A glutamate on one strand of the target, a DUF1573 domain-containing protein from Chitinophagaceae, offered a binder a negative charge right beside nonpolar side chains. The starting design, a three-helix minibinder of 91 residues, covered this patch and the target's greasy N-terminal helix. All structures here were computed, and every effect on binding was judged from a modelled interface, not measured.

Target sequence: MKSYVFAISSLLVFSSCLNTTDKEKGLPATAGTTAIVADSTKFTSIEWIDSSKSLGSIDEGQVLKINYRFKNTGTKPLIIEKVQPGCGCTVADYPKEPIAPGQEAEIKAEFDSHGKGNNELTKKNITVYANTATHGYTLWFDVTVKKPQS

Starting design: HHLKNFLKTLVNIQYLISKRIVAKILKKLKSEESKRTVLKLEDILDAYFGLLLLKIEKGASEERIEKTIKKIIETKKAIQKVAKEDKKNNQ

Predicted starting complex, target first:
Amino acid sequence: MKSYVFAISSLLVFSSCLNTTDKEKGLPATAGTTAIVADSTKFTSIEWIDSSKSLGSIDEGQVLKINYRFKNTGTKPLIIEKVQPGCGCTVADYPKEPIAPGQEAEIKAEFDSHGKGNNELTKKNITVYANTATHGYTLWFDVTVKKPQS
Amino acid sequence: HHLKNFLKTLVNIQYLISKRIVAKILKKLKSEESKRTVLKLEDILDAYFGLLLLKIEKGASEERIEKTIKKIIETKKAIQKVAKEDKKNNQ
């Protein structure tokens, strides 16, 4: 029971400027009614054009750029709420504004291989959260980072 | 469990109120451009409410929930701004 309970209540701040004389319908009752409430019609869908990449072998010290393209295939705006990189990579950019139905966008990640040379094939992930029924998606890449010459 | 259901109920009440208010705004708008803009903003508002419900169901952090609440408030303010400008420009 935290501050966001209070913040949710403050969502009523829509406007007193809606002409006070004509509205008073505060709400009668409350209890929720609510078939609309559980309704997934507020969600959209994603099609991932790119969801995995193989980067091959690289020498330690390179910084690689990796792009994952996707499309909003539903009928509501697509919101990328959070992109969480796994260890060793960073998210360089992702869309912060809602993506309209039918539009494409991309998530841009970087992998900095400094200090990662171990001559082994390694798989890394990036988790994306969105307003879809699935909610979370895993993007992948694999790479072998060669050890520096001794 | 009981806190999640309470919060979801509260959010859904706020959503229904918001939809009713937007419907009244749309009925009063004079400009077709303003109507189209408010309809697009309403779709965005719906999407943020859906995301908020999903985060509550999945137990997202307080910070992530508050970020979505801020977006809902910003979207509501954008709708109000369009309505005020429409009223002023199209008396």

Mutations were always made in the binder. Each variant was built on, and compared with, the working design, the best found up to that point.

## Arg64Lys and Lys76Gln

Binder Arg64 formed a salt bridge with target Glu81 and lay against the like-charged Lys82. Binder Lys76 hydrogen-bonded to the backbone of target Leu11 and touched Phe14. When both were replaced, predicted binding weakened sharply. No reliable complex emerged, and the pair alone could not show which mutation was responsible.

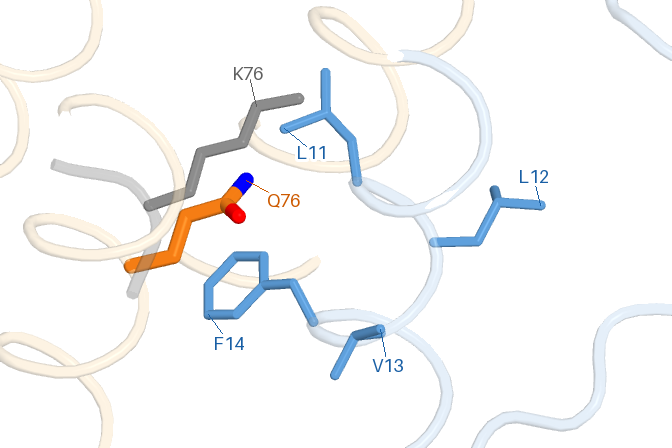
Lys76Gln near target Leu11 and Phe14, with the old side chain gray, the new one orange and target residues blue. Each close-up shows one of several predicted models, with close polar atoms joined by dashes; some don't hold up in repeat predictions, and the text doesn't count them.

## Lys58Thr and Glu66Asn

Binder Lys58 rested on target His135, while Glu66 hydrogen-bonded to target Ser3 and touched Tyr4. This variant was expected to bind about as well as the working design. Both new residues kept those contacts, suggesting that neither charge was essential, although binder Gln80 lost a hydrogen bond to the backbone of target Phe14.

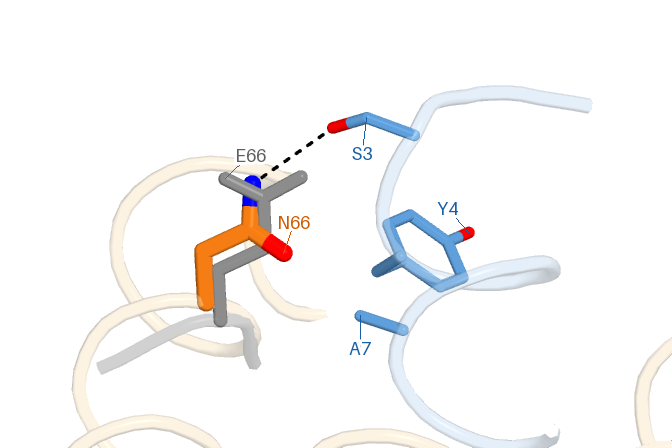
Glu66Asn beside target Ser3, Tyr4 and Ala7.

## Arg64Lys

Here only Arg64, the partner of target Glu81, was changed. In the model, the mutation left the binder far worse at binding, with no dependable placement. Positive charge was evidently not enough. Arginine's longer reach and flat guanidinium group, well shaped for pairing with a carboxylate, may have mattered.

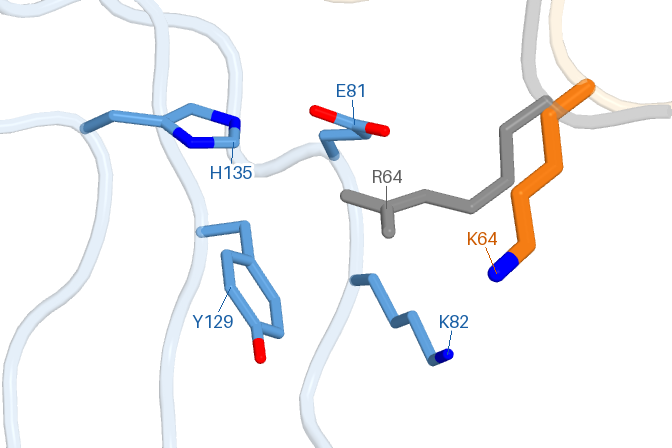
Arg64Lys near target Glu81, Lys82, Tyr129 and His135.

## Phe49Gly and Arg64Lys

Binder Phe49 lay against target Leu11, and Arg64 paired with Glu81. Predicted affinity fell steeply after the two mutations, and the arrangement became uncertain. Glycine removes packing and tends to loosen a helix, but Arg64Lys alone had caused a large loss, so its effect could not be distinguished.

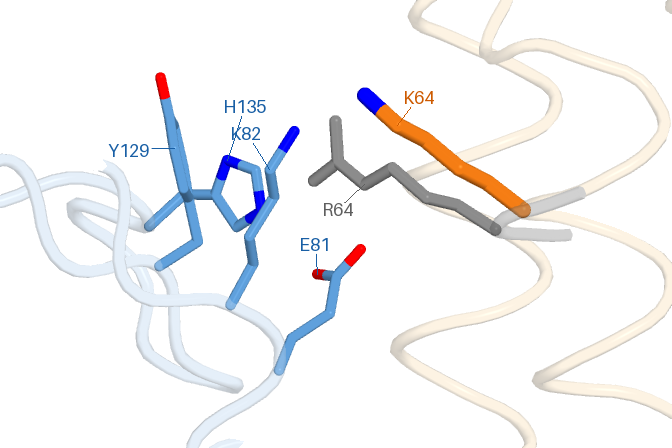
Arg64Lys shown with target Glu81 and Lys82.

## Asp46Ala and Leu53Val

Binder Asp46 formed a salt bridge with target Lys76, whereas Leu53 had no consistent partner on the target. Together the mutations made for a worse predicted binder, which could not be placed with confidence. Either the missing charge pair or valine's poorer fit in a helix could have contributed.

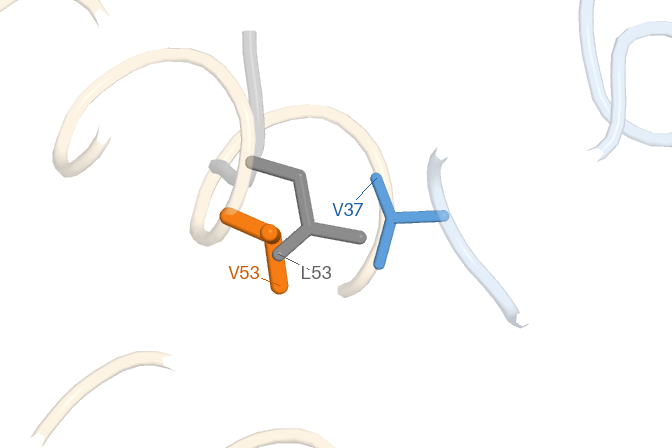
Leu53Val near target Val37.

## Asp46Gln and Leu51Arg

Binder Asp46 paired with target Lys76, and Leu51 nestled against target Ile79, Glu81 and Asn131. With both mutations introduced, modelled binding became much weaker, and no trustworthy complex was found. Neutralizing Asp46 may have been costly, as may pushing a long, charged side chain against Ile79.

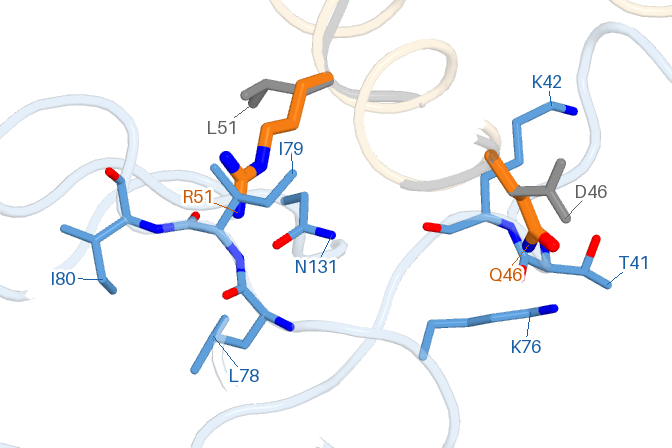
Asp46Gln and Leu51Arg laid onto the earlier design's pose, near target Lys42, Lys76, Ile79 and Asn131.

## Tyr15Met and Leu51Phe

Binder Tyr15 leaned on target Lys42, and Leu51 occupied the patch around Ile79. The variant was predicted to bind far less tightly than the working design. Its position on the target was unresolved, so crowding by the rigid phenylalanine was only one possibility, alongside loss of the tyrosine ring.

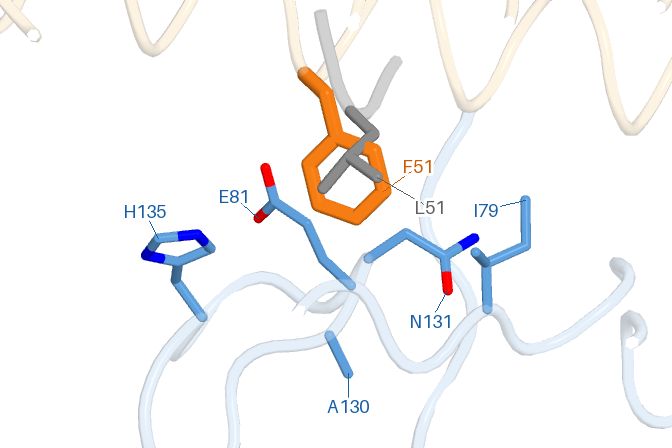
Leu51Phe near target Ile79, Glu81 and Asn131.

## Gln14Val and Glu62Met

Binder Gln14 touched target Leu11 and Leu12 and hydrogen-bonded to the Leu12 backbone. Glu62 touched target Lys2 and Tyr4 and hydrogen-bonded to Ser3. In the model, the mutations left binding essentially unchanged. Valine still met both leucines, and methionine lay along Ser3 and Tyr4. Nonpolar packing apparently could stand in for the hydrogen bonds.

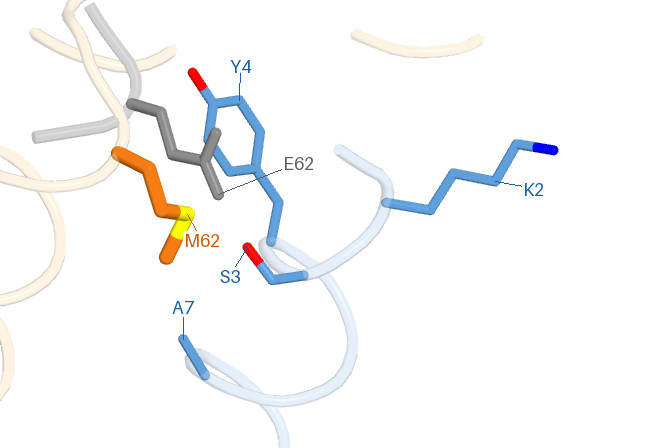
Glu62Met beside target Lys2, Ser3 and Tyr4.

## Gln14His

Binder Gln14, lying against target Leu11 and Leu12, was next changed by itself. Predicted affinity held steady. Histidine preserved the packing and the backbone hydrogen bond. Since the valine variant had fared similarly, covering the leucines seemed more important than the particular side chain.

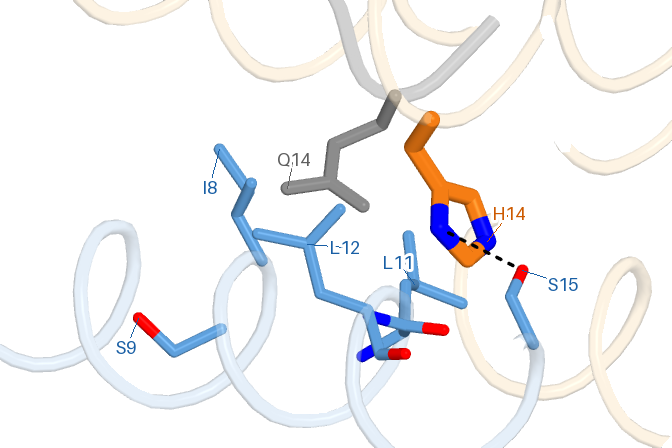
Gln14His beside target Ile8, Leu11 and Leu12.

## Leu10Ile and Gly50Tyr

Binder Leu10 touched target Ile8, while Gly50 only grazed target Lys42 and Phe43. These mutations made for a better predicted binder, which became the working design.

Ile10 kept the Ile8 contact. Tyr50 spread across target Ile36, Val37, Ile79 and Glu81 and hydrogen-bonded to Glu81, a natural role for a nonpolar ring with a polar tip. The binder also shifted, and its Asp46 gave up the salt bridge to target Lys76 and moved against Lys42. Tyrosine was the likelier source of the gain, though neither mutation was tested alone.

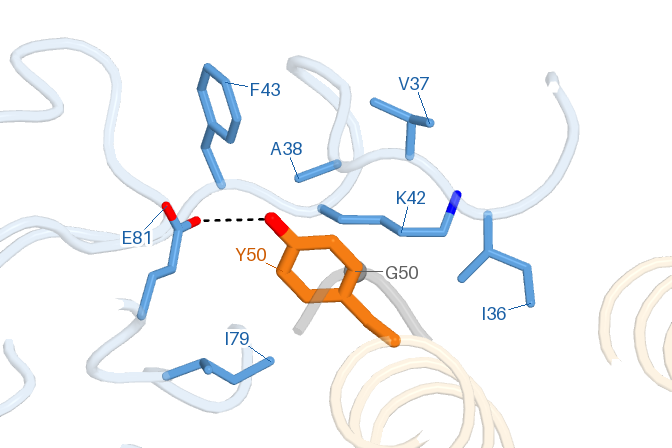
Gly50Tyr among target Ile36, Val37, Ile79 and Glu81.

## Ile73Leu

Binder Ile73 sat against target Leu11. When leucine was introduced, predicted binding stayed about the same. The contact persisted, suggesting that either branching pattern supplied enough hydrophobic surface.

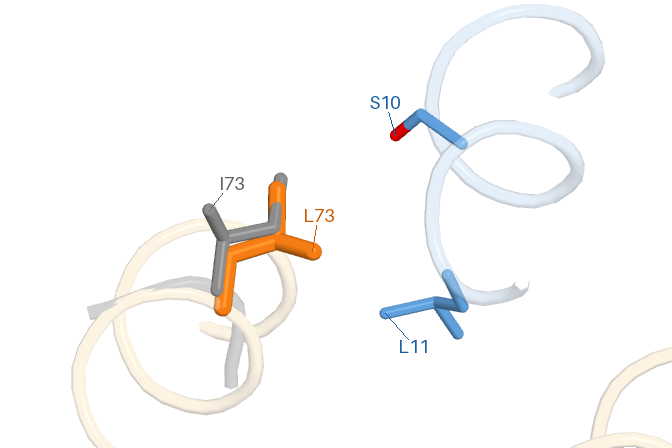
Ile73Leu beside target Ser10 and Leu11.

## Leu16Arg and Lys55Gln

Binder Leu16 touched target Pro28, and Lys55 by now formed a salt bridge with target Glu97. The variant was expected to bind more tightly, and both mutations were carried forward.

Arg16 hydrogen-bonded to target Thr34 and the backbone of Ala31. Gln55 made no lasting contact, but binder Lys67 took over the pairing with Glu97, and Arg64 settled against target Lys96. The gain could have come from the new hydrogen bonds or from this rearrangement.

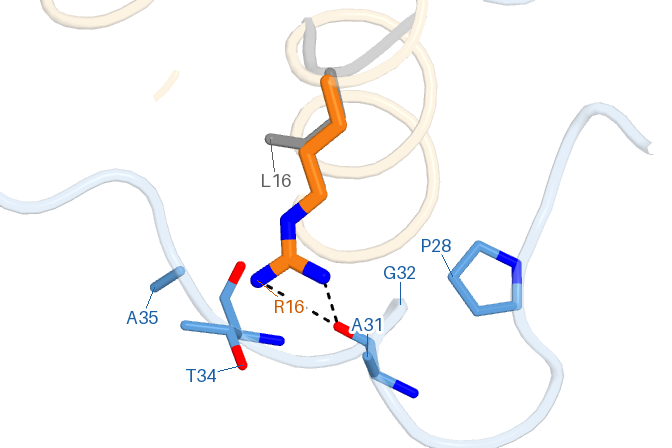
Leu16Arg near target Pro28, Ala31 and Thr34.

## Ala47Phe and Tyr50Trp

Binder Ala47 fitted against target Pro77 and Pro98, while Tyr50 touched target Ala38 and Ile79 and hydrogen-bonded to Glu81. In the model, the mutations left the binder far worse at binding, without a credible docked structure. Enlarging two side chains a helical turn apart probably overfilled the space, though either might have sufficed.

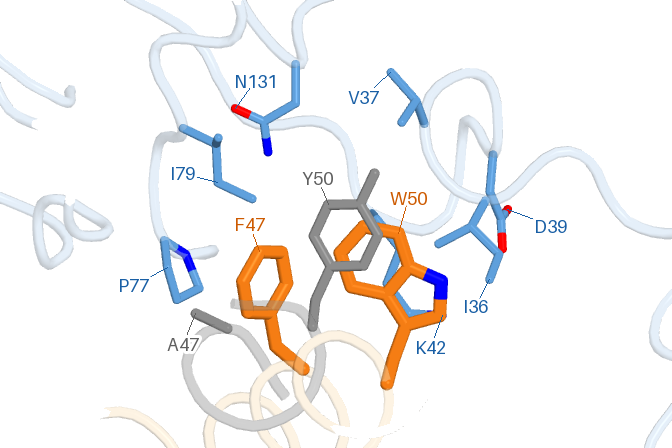
Ala47Phe and Tyr50Trp near target Ile36, Pro77 and Ile79.

## Arg16Ile and Gln80Lys

Binder Arg16 hydrogen-bonded to target Ala31 and Thr34. Gln80 touched target Phe14 and Leu18 and hydrogen-bonded to the Phe14 backbone. Predicted affinity after the mutations was roughly maintained. Ile16 lay against target Ala35, and Lys80 against Cys17 and Leu18. The lost hydrogen bonds thus seemed replaceable, which cautioned against crediting arginine's for the earlier gain.

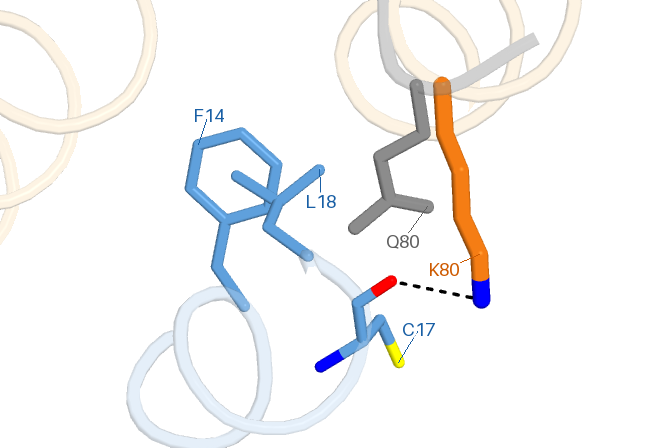
Gln80Lys beside target Phe14, Cys17 and Leu18.

## Lys58Gln

In the shifted complex, binder Lys58 hydrogen-bonded to the backbone of target Glu81. Glutamine made for a better predicted binder, and this variant became the working design. The hydrogen bond remained, while binder Lys24 lost a salt bridge to target Glu24, so the contacts did not explain the gain. A neutral amide may simply be less costly to bury than a charged amine.

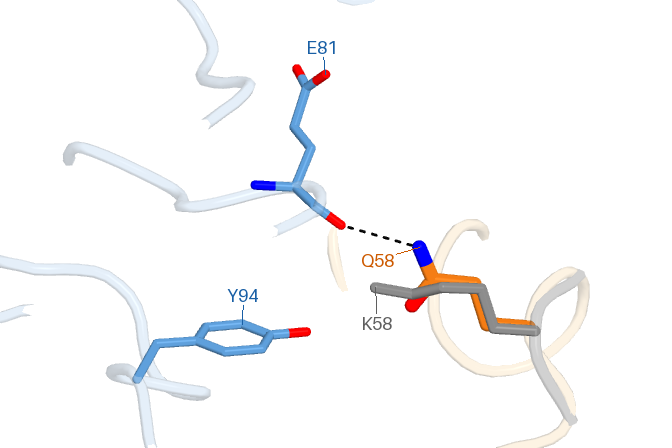
Lys58Gln near target Glu81 and Tyr94.

## Tyr15Met and Tyr50Phe

Binder Tyr15 now rested on target Ile36, while Tyr50 covered target Ile36, Ala38 and Ile79 and hydrogen-bonded to Glu81. When both were replaced, predicted binding weakened. Met15 made no persistent contact. Phe50 kept most of the packing but, lacking a hydroxyl, lost the hydrogen bond. Either loss could have mattered.

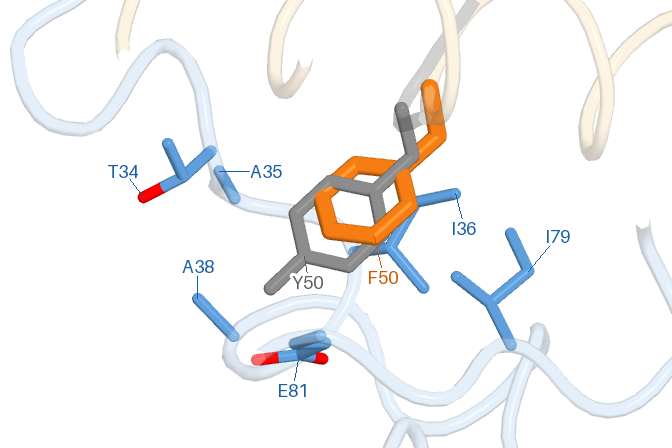
Tyr50Phe among target Ile36, Ala38, Ile79 and Glu81.

## Asp46Glu and Tyr50His

Binder Asp46 touched target Lys42, and Tyr50 spanned the patch from Ile36 to Glu81. The variant was expected to bind less tightly than the working design. Glu46 gained a salt bridge to Lys42, and His50 kept the hydrogen bond to Glu81 but no longer reached Ile36 or Ala38. Together with the phenylalanine variant, this suggested that both tyrosine's ring and its hydroxyl were useful, although each comparison included a second mutation.

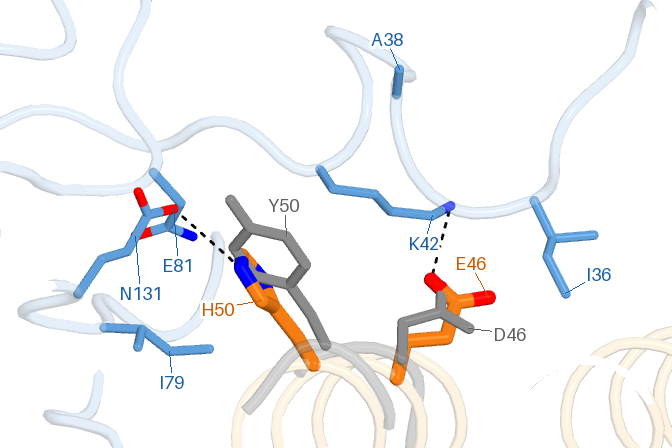
Asp46Glu and Tyr50His near target Ile36, Lys42, Ile79 and Glu81.

## What the target asked of a binder

The best design overall was the Lys58Gln variant, which also carried Leu10Ile, Leu16Arg, Gly50Tyr and Lys55Gln. It was predicted to bind far better than the starting design, through a confidently modelled interface.

Final design: HHLKNFLKTIVNIQYRISKRIVAKILKKLKSEESKRTVLKLEDILDAYFYLLLLQIEQGASEERIEKTIKKIIETKKAIQKVAKEDKKNNQ

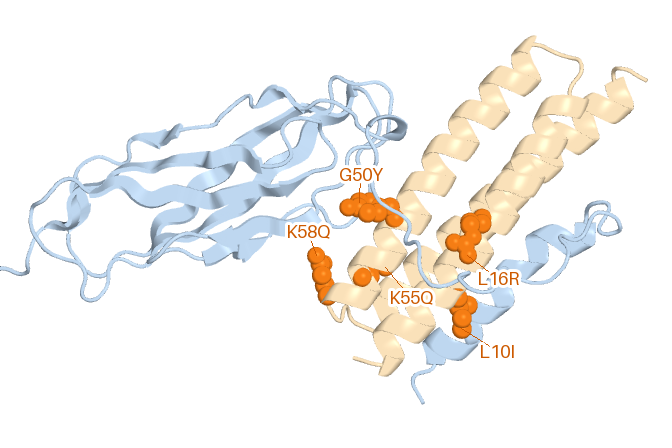
The final complex, with the target pale blue, the binder pale orange and side chains that differ from the start as orange spheres.

Along the target's N-terminal helix, the predictions favored broad hydrophobic cover. Binder Leu7, Ile10 and Val11 met target Ile8; Ile69, Ile72 and Ile73 met Leu11; and Ile21, Val22 and Ile25 met Phe14 or Leu18. Polar positions 14, 62, 66 and 80 along this stretch tolerated substitution.

Around target Glu81 the preferences were narrower: tyrosine at binder position 50 to combine packing with a hydrogen bond, and glutamine over lysine at 58. The favored design also kept a small Ala47 against the target's prolines, Leu51 against Pro98 and Tyr15 against Ile36. Its Asp43 paired with target Lys76, and its Arg64 and Lys67 with Glu97.

The clearest change to avoid was Arg64Lys, although it was tested only before the binder shifted. On the evidence of paired mutations, the predictions also disfavored extra bulk at 47 and 51, neutralizing Asp46, and replacing either Tyr15 or Tyr50.